Q: The target is putative formylmethanofuran dehydrogenase, subunit D (FwdD).

Target sequence: MPETQFILITGRSTKQGSSAHLGKDAQEYRDEVSTLQMNLKDIEAIGLQDGVQARVTSNYGSIVVKLKKTDIPQGIVFIPYGELSNALIGPDTQATGMPDSKGITVEVGRHD

Starting nanobody: QWQLVESGGGLVQAGGSLRLSCTASGFTLSNFINGWYRQTAGNEREWVAFILIGGSTVYADSVKGRFTISRDNAKNTVYLQMNSLKPEDTAVYYCAAHYDRYEPDFHWGQGTPVTVSS

The two are predicted to dock like this:
């Protein structure tokens, strides 16, 4: 697999929206669903740094995310479900109620 | 309590085959992405194959055409059929399940060693 290609997995947000929260909680949610979790060695191998923006491209679309180093295994990247992850998965899967398109191939690179 | 237990590893000659099994207890495998990873000494685990919730499969280039991942939902078990084995396939093989959380949370088995002799 080329150095810039990874398997994207997505998952449900476990943040609770129990009580009505002010914009602080909403901003944390928006930040988290626009953050790509990635192994530090993978970030460095594509010539980027923790915390910078990156472009993620699938067969269905392209999004801009902020990179966050985590303990996720090499070769795998993660983003929570949301509008950004939906753009990578494609409309057929989303529209049919089949949100489980976890594990698609994406390219991760510079955002200019 | 969630557990993943691998079996089927061992010593095999190059060109041979092995079938690894991974049985889950405490949760239903088919509700999650299931995968196989492998690890050699001094290296991080590298992915080998995933099976998606819908049943689609993805393979690392180094194993495409030789390895097949599959799942038996009735047995709550995921398999890795390894054919045409090469010495570079020697590793400890780990079963993994992606836990459905905000932060990714992979649950791992203890691993099953595979040695491919030339």
């Amino acid at each position: 697999m080329p150095e810039t290609q990874f398997i994207l997995i997505t998952g449900r947000s476990t943040k609770q929206g129990s009580s009505a929260h002010l914009g602080k909680d909403a901003q944390e949610y928006r930040d988290e669903v626009s953050t790509l979790q990635m192994n530090l060695k993978d970030i460095e191998a594509i010539g980027l740094q923790d915390g910078v923006q990156a472009r993620v491209t699938s067969n269905y679309g392209s999004i801009v995310v902020k990179l966050k180093k985590t303990d996720i295994p090499q070769g795998i990247v993660f983003i929570p479900y949301g509008e950004l992850s939906n753009a990578l998965i494609g409309p057929d899967t989303q529209a049919t109620g089949m949100p489980d398109s976890k594990g698609i191939t994406v390219e991760v690179g510079r955002h200019d | 309590q969630w557990q993943l237990v691998e079996s089927g590893g061992g010593l095999v000659q190059a060109g041979g085959s092995l079938r690894l099994s991974c049985t889950a207890s405490g949760f239903t495998l088919s509700n999650f992405i299931n995968g196989w990873y492998r690890q050699t000494a001094g290296n991080e685990r590298e992915w080998v194959a995933f099976i998606l919730i819908g049943g689609s499969t993805v393979y690392a280039d180094s194993v495409k055409g030789r390895f097949t991942i599959s799942r038996d939902n009735a047995k709550n078990t995921v398999y890795l059929q390894m054919n045409s084995l090469k010495p570079e396939d020697t590793a400890v093989y780990y079963c993994a399940a992606h836990y459905d959380r905000y932060e990714p949370d992979f649950h791992w088995g203890q691993g099953t060693p595979v040695t491919v002799s030339s």

A: None of these binders has been made or assayed; structures and outcomes alike are computed predictions.

Q: Numbering each chain sequentially, the first step changes binder histidine 98 to isoleucine and glutamate 103 to serine, both in CDR3. What happens?

A: His98 starts against target Ile9, while Glu103 has no steady partner. The pair is a predicted gain and becomes the working design. Ile98 brushes target Ile9 and Ile76, and Ser103 grazes target Phe78. Isoleucine may suit those nonpolar neighbours, but this step cannot separate the replacements.

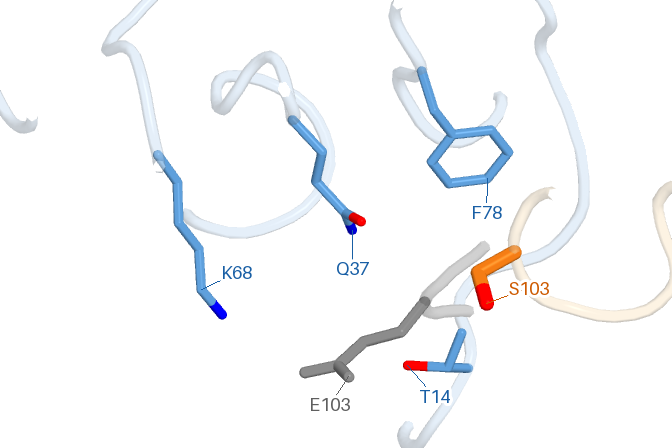
Glutamate 103 to serine, with the old side chain gray, the new one orange, and target Thr14, Gln37, Lys68 and Phe78 blue. Each close-up shows one of several predicted models, with close polar atoms joined by dashes; the text follows the consensus of the predictions, so the two can differ.

Q: What about valine 58 to leucine, in CDR2, with serine 103 to asparagine?

A: Val58 rests on target Ile7, and Ser103 just reaches target Phe78. The score is about level, so the working design stays. Leu58 spreads across target Gln5, Phe6, Ile7 and Thr105, while Asn103 skims Gln37 and Phe78. Touching more residues brings no evident benefit here.

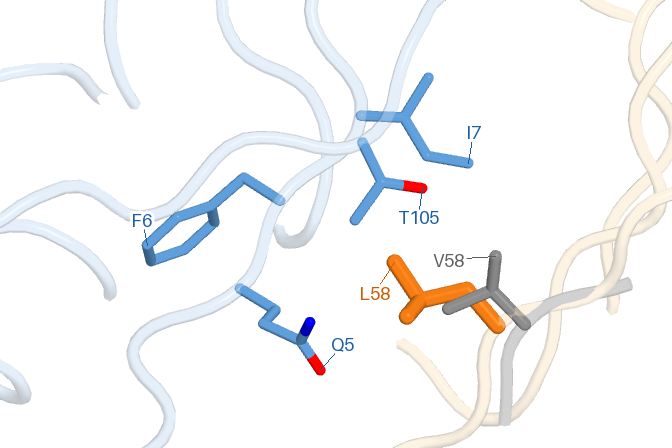
Valine 58 to leucine, beside target Gln5, Phe6, Ile7 and Thr105.

Q: And serine 103 to glutamate, the starting residue?

A: Ser103 has only its light touch on target Phe78. Glutamate is superior by the score and is kept. It now lies against target Ser13 and Phe78 and hydrogen-bonds to Thr14, probably helped by its longer reach. The working design now differs from the start only by Ile98, so that replacement is a predicted gain by itself.

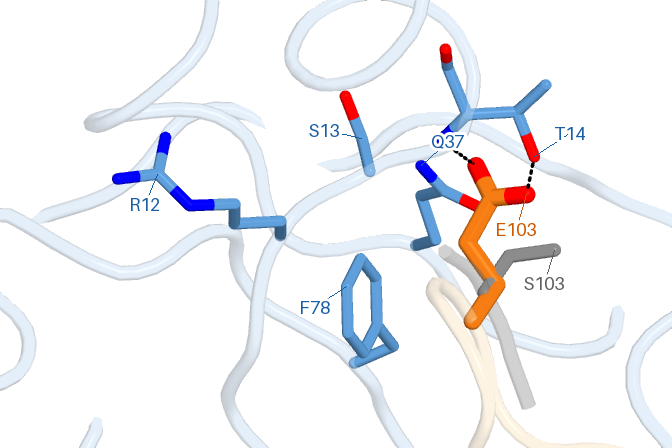
Serine 103 to glutamate, near target Ser13, Thr14 and Phe78.

Q: How does isoleucine 53 to valine fare?

A: This CDR2 residue leans on target Lys102. Predicted binding is essentially unchanged, and isoleucine stays. Valine reaches the same lysine, which suggests that the extra carbon contributes little.

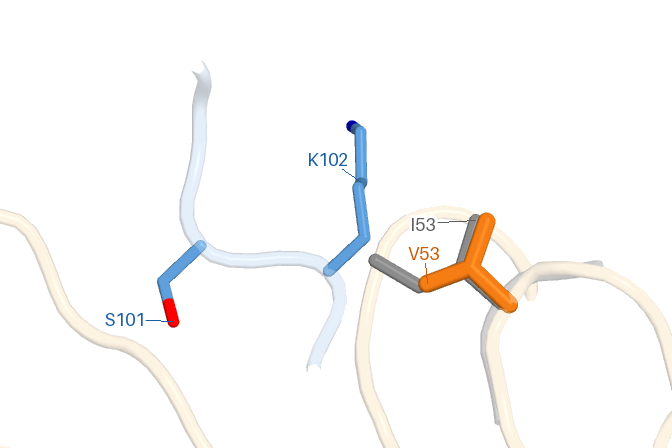
Isoleucine 53 to valine, with target Ser101 and Lys102.

Q: What does tyrosine 102 to phenylalanine do?

A: Tyr102, in CDR3, lies along target Arg12. The variant scores about the same and is not adopted. Phe102 meets target Arg12, Ser13 and Thr14, while binder Trp47 leaves target Glu3. The hydroxyl appears dispensable.

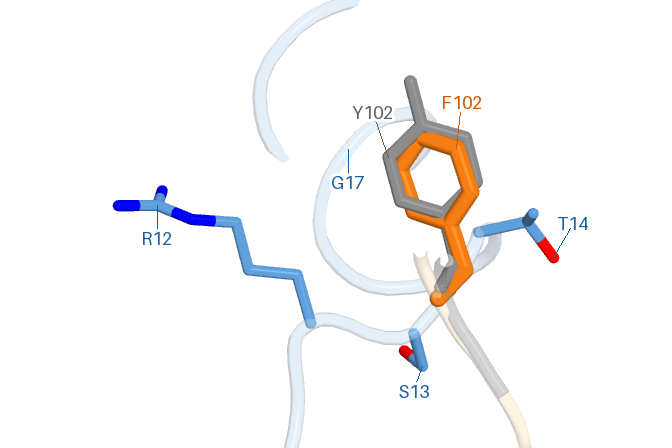
Tyrosine 102 to phenylalanine, alongside target Arg12, Ser13 and Thr14.

Q: And phenylalanine 106 to tyrosine?

A: Phe106, also in CDR3, sits on target Pro73 and Ile76. The result is a large predicted loss. Tyr106 touches target Asp71, Ile72 and Pro73 and hydrogen-bonds to the Ile72 backbone, but leaves Ile76. Among other shifts, binder Glu44 loses its hydrogen bond to target Asn39. Accommodating a hydroxyl at this nonpolar patch may cost more than the new bond returns.

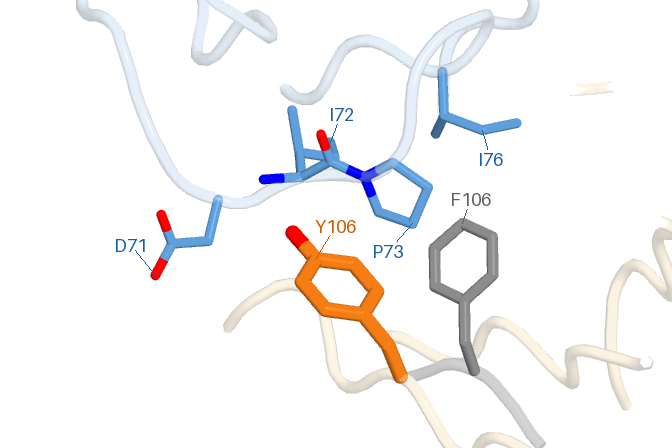
Phenylalanine 106 to tyrosine, with target Asp71, Ile72, Pro73 and Ile76.

Q: Suppose the step combines asparagine 31 to serine with phenylalanine 50 to histidine?

A: Asn31, in CDR1, makes no lasting contact; Phe50, in CDR2, covers target Ile7, Gly75 and Ile76. This variant is expected to be a weaker binder. Ser31 also lacks a partner, and His50 keeps the same neighbours, though binder Trp47 and Asp61 lose hold of target Glu3. A more polar ring may suit the patch less well, but neither replacement is isolated.

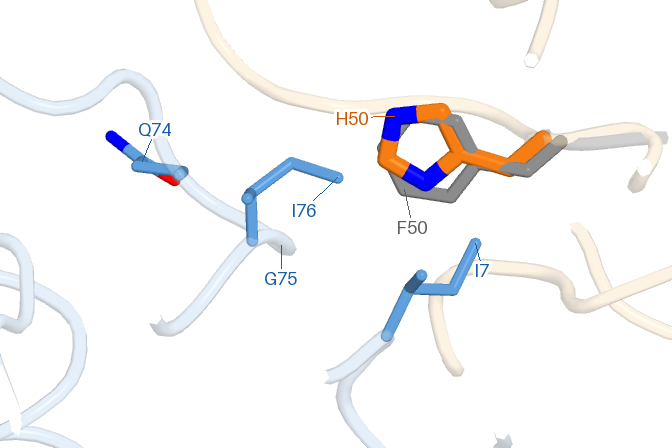
Phenylalanine 50 to histidine, near target Ile7, Gly75 and Ile76.

Q: What comes of leucine 52 to phenylalanine?

A: Leu52, in CDR2, touches target Ile7. Phenylalanine is inferior by the score. It keeps Ile7 and adds target Lys102 and Gly103, while binder Glu44 trades hydrogen bonds to target Asn39 and Gln74 for a salt bridge with Lys41. The bulkier ring may be shifting how the whole nanobody sits.

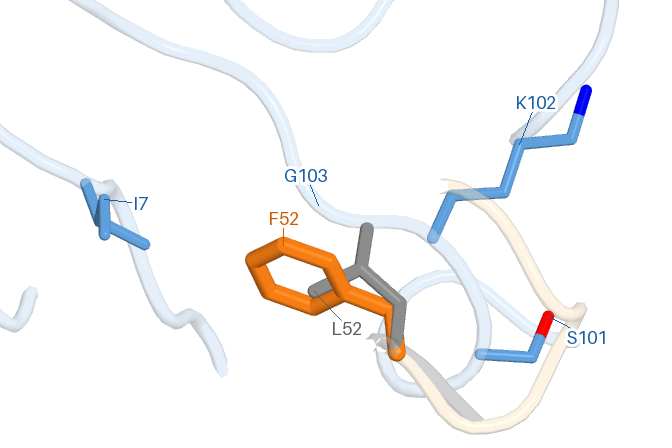
Leucine 52 to phenylalanine, with the old binder laid onto the new pose beside target Ile7, Lys102 and Gly103.

Q: How about phenylalanine 50 to asparagine?

A: The ring spans target Ile7, Gly75 and Ile76. Replacing it gives a large predicted loss. Asn50 retains only Ile7, and binder Glu44 no longer hydrogen-bonds to target Gln74. A small polar amide probably cannot cover this hydrophobic surface as the ring does.

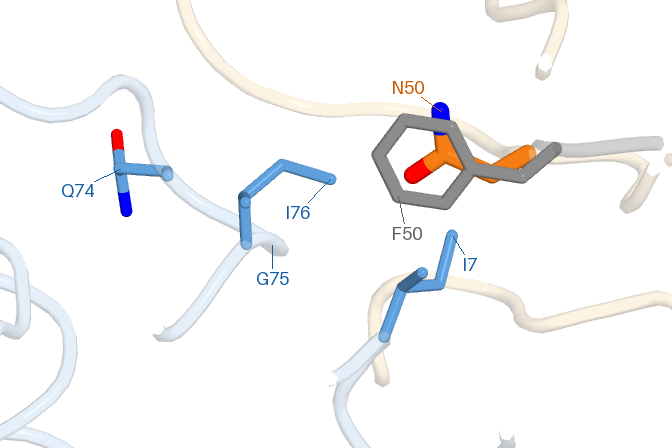
Phenylalanine 50 to asparagine, with target Ile7, Gln74, Gly75 and Ile76.

Q: And isoleucine 53 to arginine?

A: Ile53 has target Lys102 as its partner. There is no clear predicted gain or loss, and the working design stands. Arg53 instead hydrogen-bonds to the backbone of target Pro99. Together with the valine result, this suggests a tolerant position.

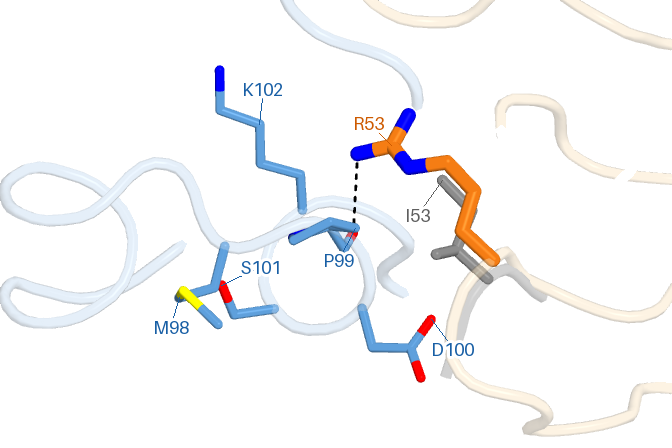
Isoleucine 53 to arginine, by the target stretch from Met98 to Lys102.

Q: What happens with phenylalanine 106 to valine?

A: Phe106 contacts target Pro73 and Ile76. The two designs roughly tie, so phenylalanine remains. Val106 holds only Pro73, and a few contacts elsewhere lapse. Apparently neither the ring nor the Ile76 contact is essential, which points to the hydroxyl as tyrosine's likely problem.

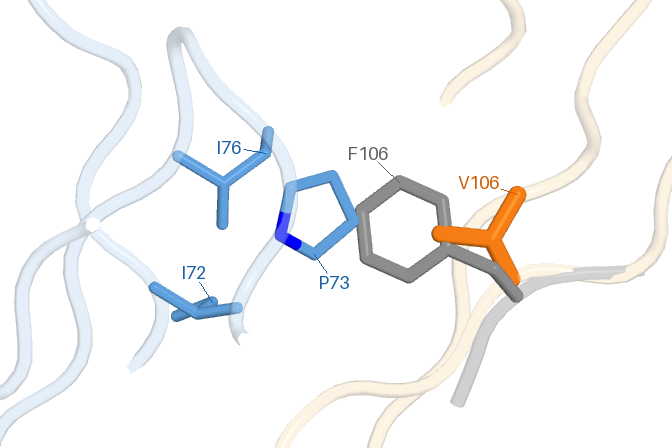
Phenylalanine 106 to valine, next to target Ile72, Pro73 and Ile76.

Q: What of phenylalanine 50 to aspartate together with isoleucine 53 to valine?

A: Phe50 lies over target Ile7, Gly75 and Ile76, and Ile53 against target Lys102. The variant is far inferior by the score. Its placement on the target is too uncertain to describe contacts. Since Val53 alone is neutral, aspartate is the likely cause, perhaps because burying a charge against hydrophobic residues is costly.

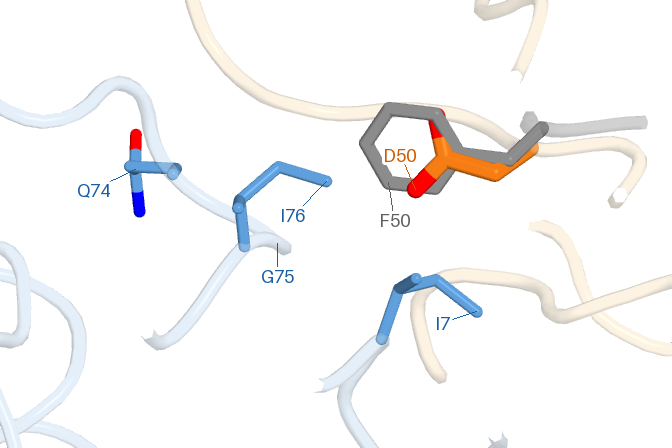
Phenylalanine 50 to aspartate, shown with target Ile7, Gly75 and Ile76.

Q: How do tyrosine 99 to glutamate and aspartate 100 to alanine fare?

A: In the binder's CDR3, Tyr99 has no stable contact and Asp100 touches target Ser101. This variant is expected to be a stronger binder and becomes the working design. Glu99 has no steady partner either, while Ala100 keeps Ser101 and adds target Ile9. Some contacts disappear, including the hydrogen bond from binder Glu103 to target Thr14. A methyl group plausibly suits Ile9 better than a carboxylate, though either replacement could be responsible.

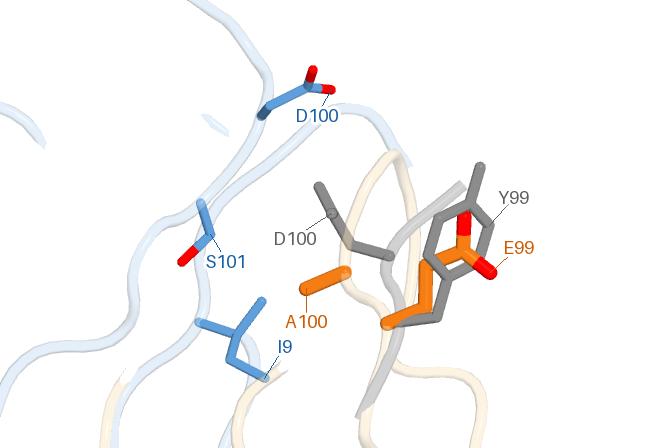
Aspartate 100 to alanine and tyrosine 99 to glutamate, with the target's Ile9, Asp100 and Ser101.

Q: What about arginine 101 to threonine with phenylalanine 106 to tyrosine?

A: Binder Arg101, in CDR3, rests against the target's Asp100, and Phe106 against target Pro73 and Ile76. The step is a predicted loss. Thr101 only grazes target Arg12, and Tyr106 keeps just Pro73. This fits the earlier tyrosine result, leaving threonine's own effect unknown.

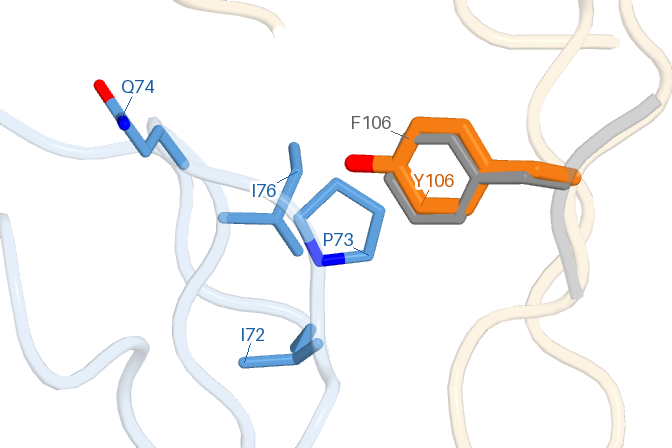
Phenylalanine 106 to tyrosine, beside target Ile72, Pro73, Gln74 and Ile76.

Q: And valine 58 to asparagine with phenylalanine 106 to isoleucine?

A: Val58 meets target Ile7, while Phe106 covers target Pro73 and Ile76. A much weaker binder is expected. Asn58 keeps Ile7 and hydrogen-bonds to target Thr105. Ile106 touches only Pro73, which binder Trp108 no longer reaches. Polarity beside Ile7 or looser packing around Pro73 could be responsible.

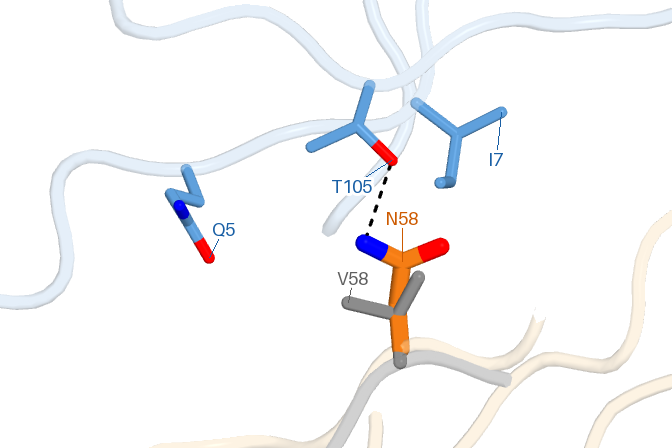
Valine 58 to asparagine, near target Gln5, Ile7 and Thr105.

Q: What follows from alanine 100 to histidine with phenylalanine 106 to leucine?

A: Ala100 sits against target Ile9 and Ser101, and Phe106 against target Pro73 and Ile76. By the score, the pair is inferior. His100 keeps Ile9 but exchanges Ser101 for target Lys102. Leu106 retains both partners, yet binder Trp108 loses Pro73. Histidine may be too bulky, or leucine may unsettle Trp108; the step cannot distinguish them.

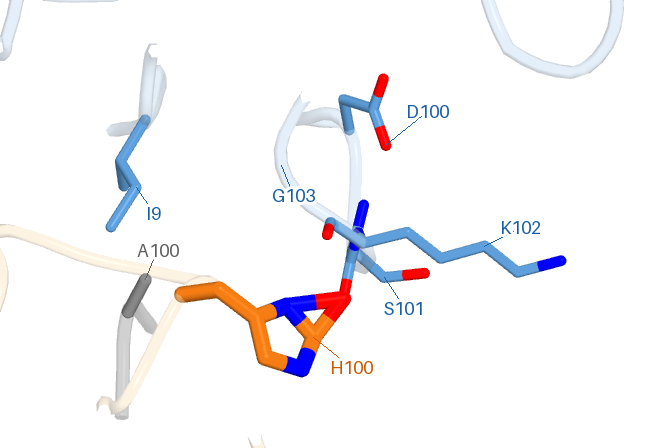
Alanine 100 to histidine, with target Ile9, Ser101 and Lys102.

Q: Which design is best overall?

A: The one carrying histidine 98 to isoleucine, tyrosine 99 to glutamate and aspartate 100 to alanine. It is far superior to the start by the score, and its interface is predicted with moderate confidence.

Final sequence: QWQLVESGGGLVQAGGSLRLSCTASGFTLSNFINGWYRQTAGNEREWVAFILIGGSTVYADSVKGRFTISRDNAKNTVYLQMNSLKPEDTAVYYCAAIEARYEPDFHWGQGTPVTVSS

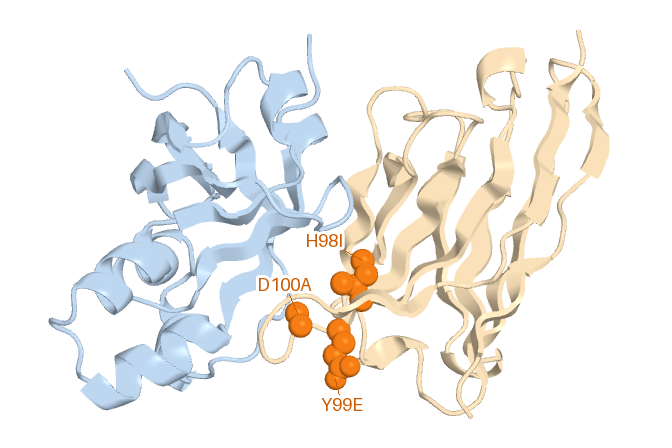
The whole final complex, with the target pale blue, the binder pale orange and side chains that differ from the start as orange spheres.

Q: What does this target want from a binder?

A: The predictions favor nonpolar cover for target Ile7, Ile9, Pro73 and Ile76. Binder Phe50, Leu52 and Val58 gather around Ile7, while Ile98, Ala100, Pro104, Phe106 and Trp108 cover the rest. Framework Tyr37 and Glu44 add hydrogen bonds, though no step varies them.

Among the residues tried, the binder does best with phenylalanine at 50, leucine at 52 and isoleucine at 98. Glutamate is preferred to serine at 103, and Glu99 with Ala100 is favored as a pair. Position 106 accepts phenylalanine or valine, 102 either aromatic residue tried, and 53 even arginine.

The predictions argue against polar or charged residues at 50, a bulky ring at 52 and tyrosine at 106. Asn58, His100, Thr101, Ile106 and Leu106 appear only in losing pairs, so the case against each is less certain. An added contact or hydrogen bond does not by itself mean stronger predicted binding; matching the size and polarity of each patch seems to matter more.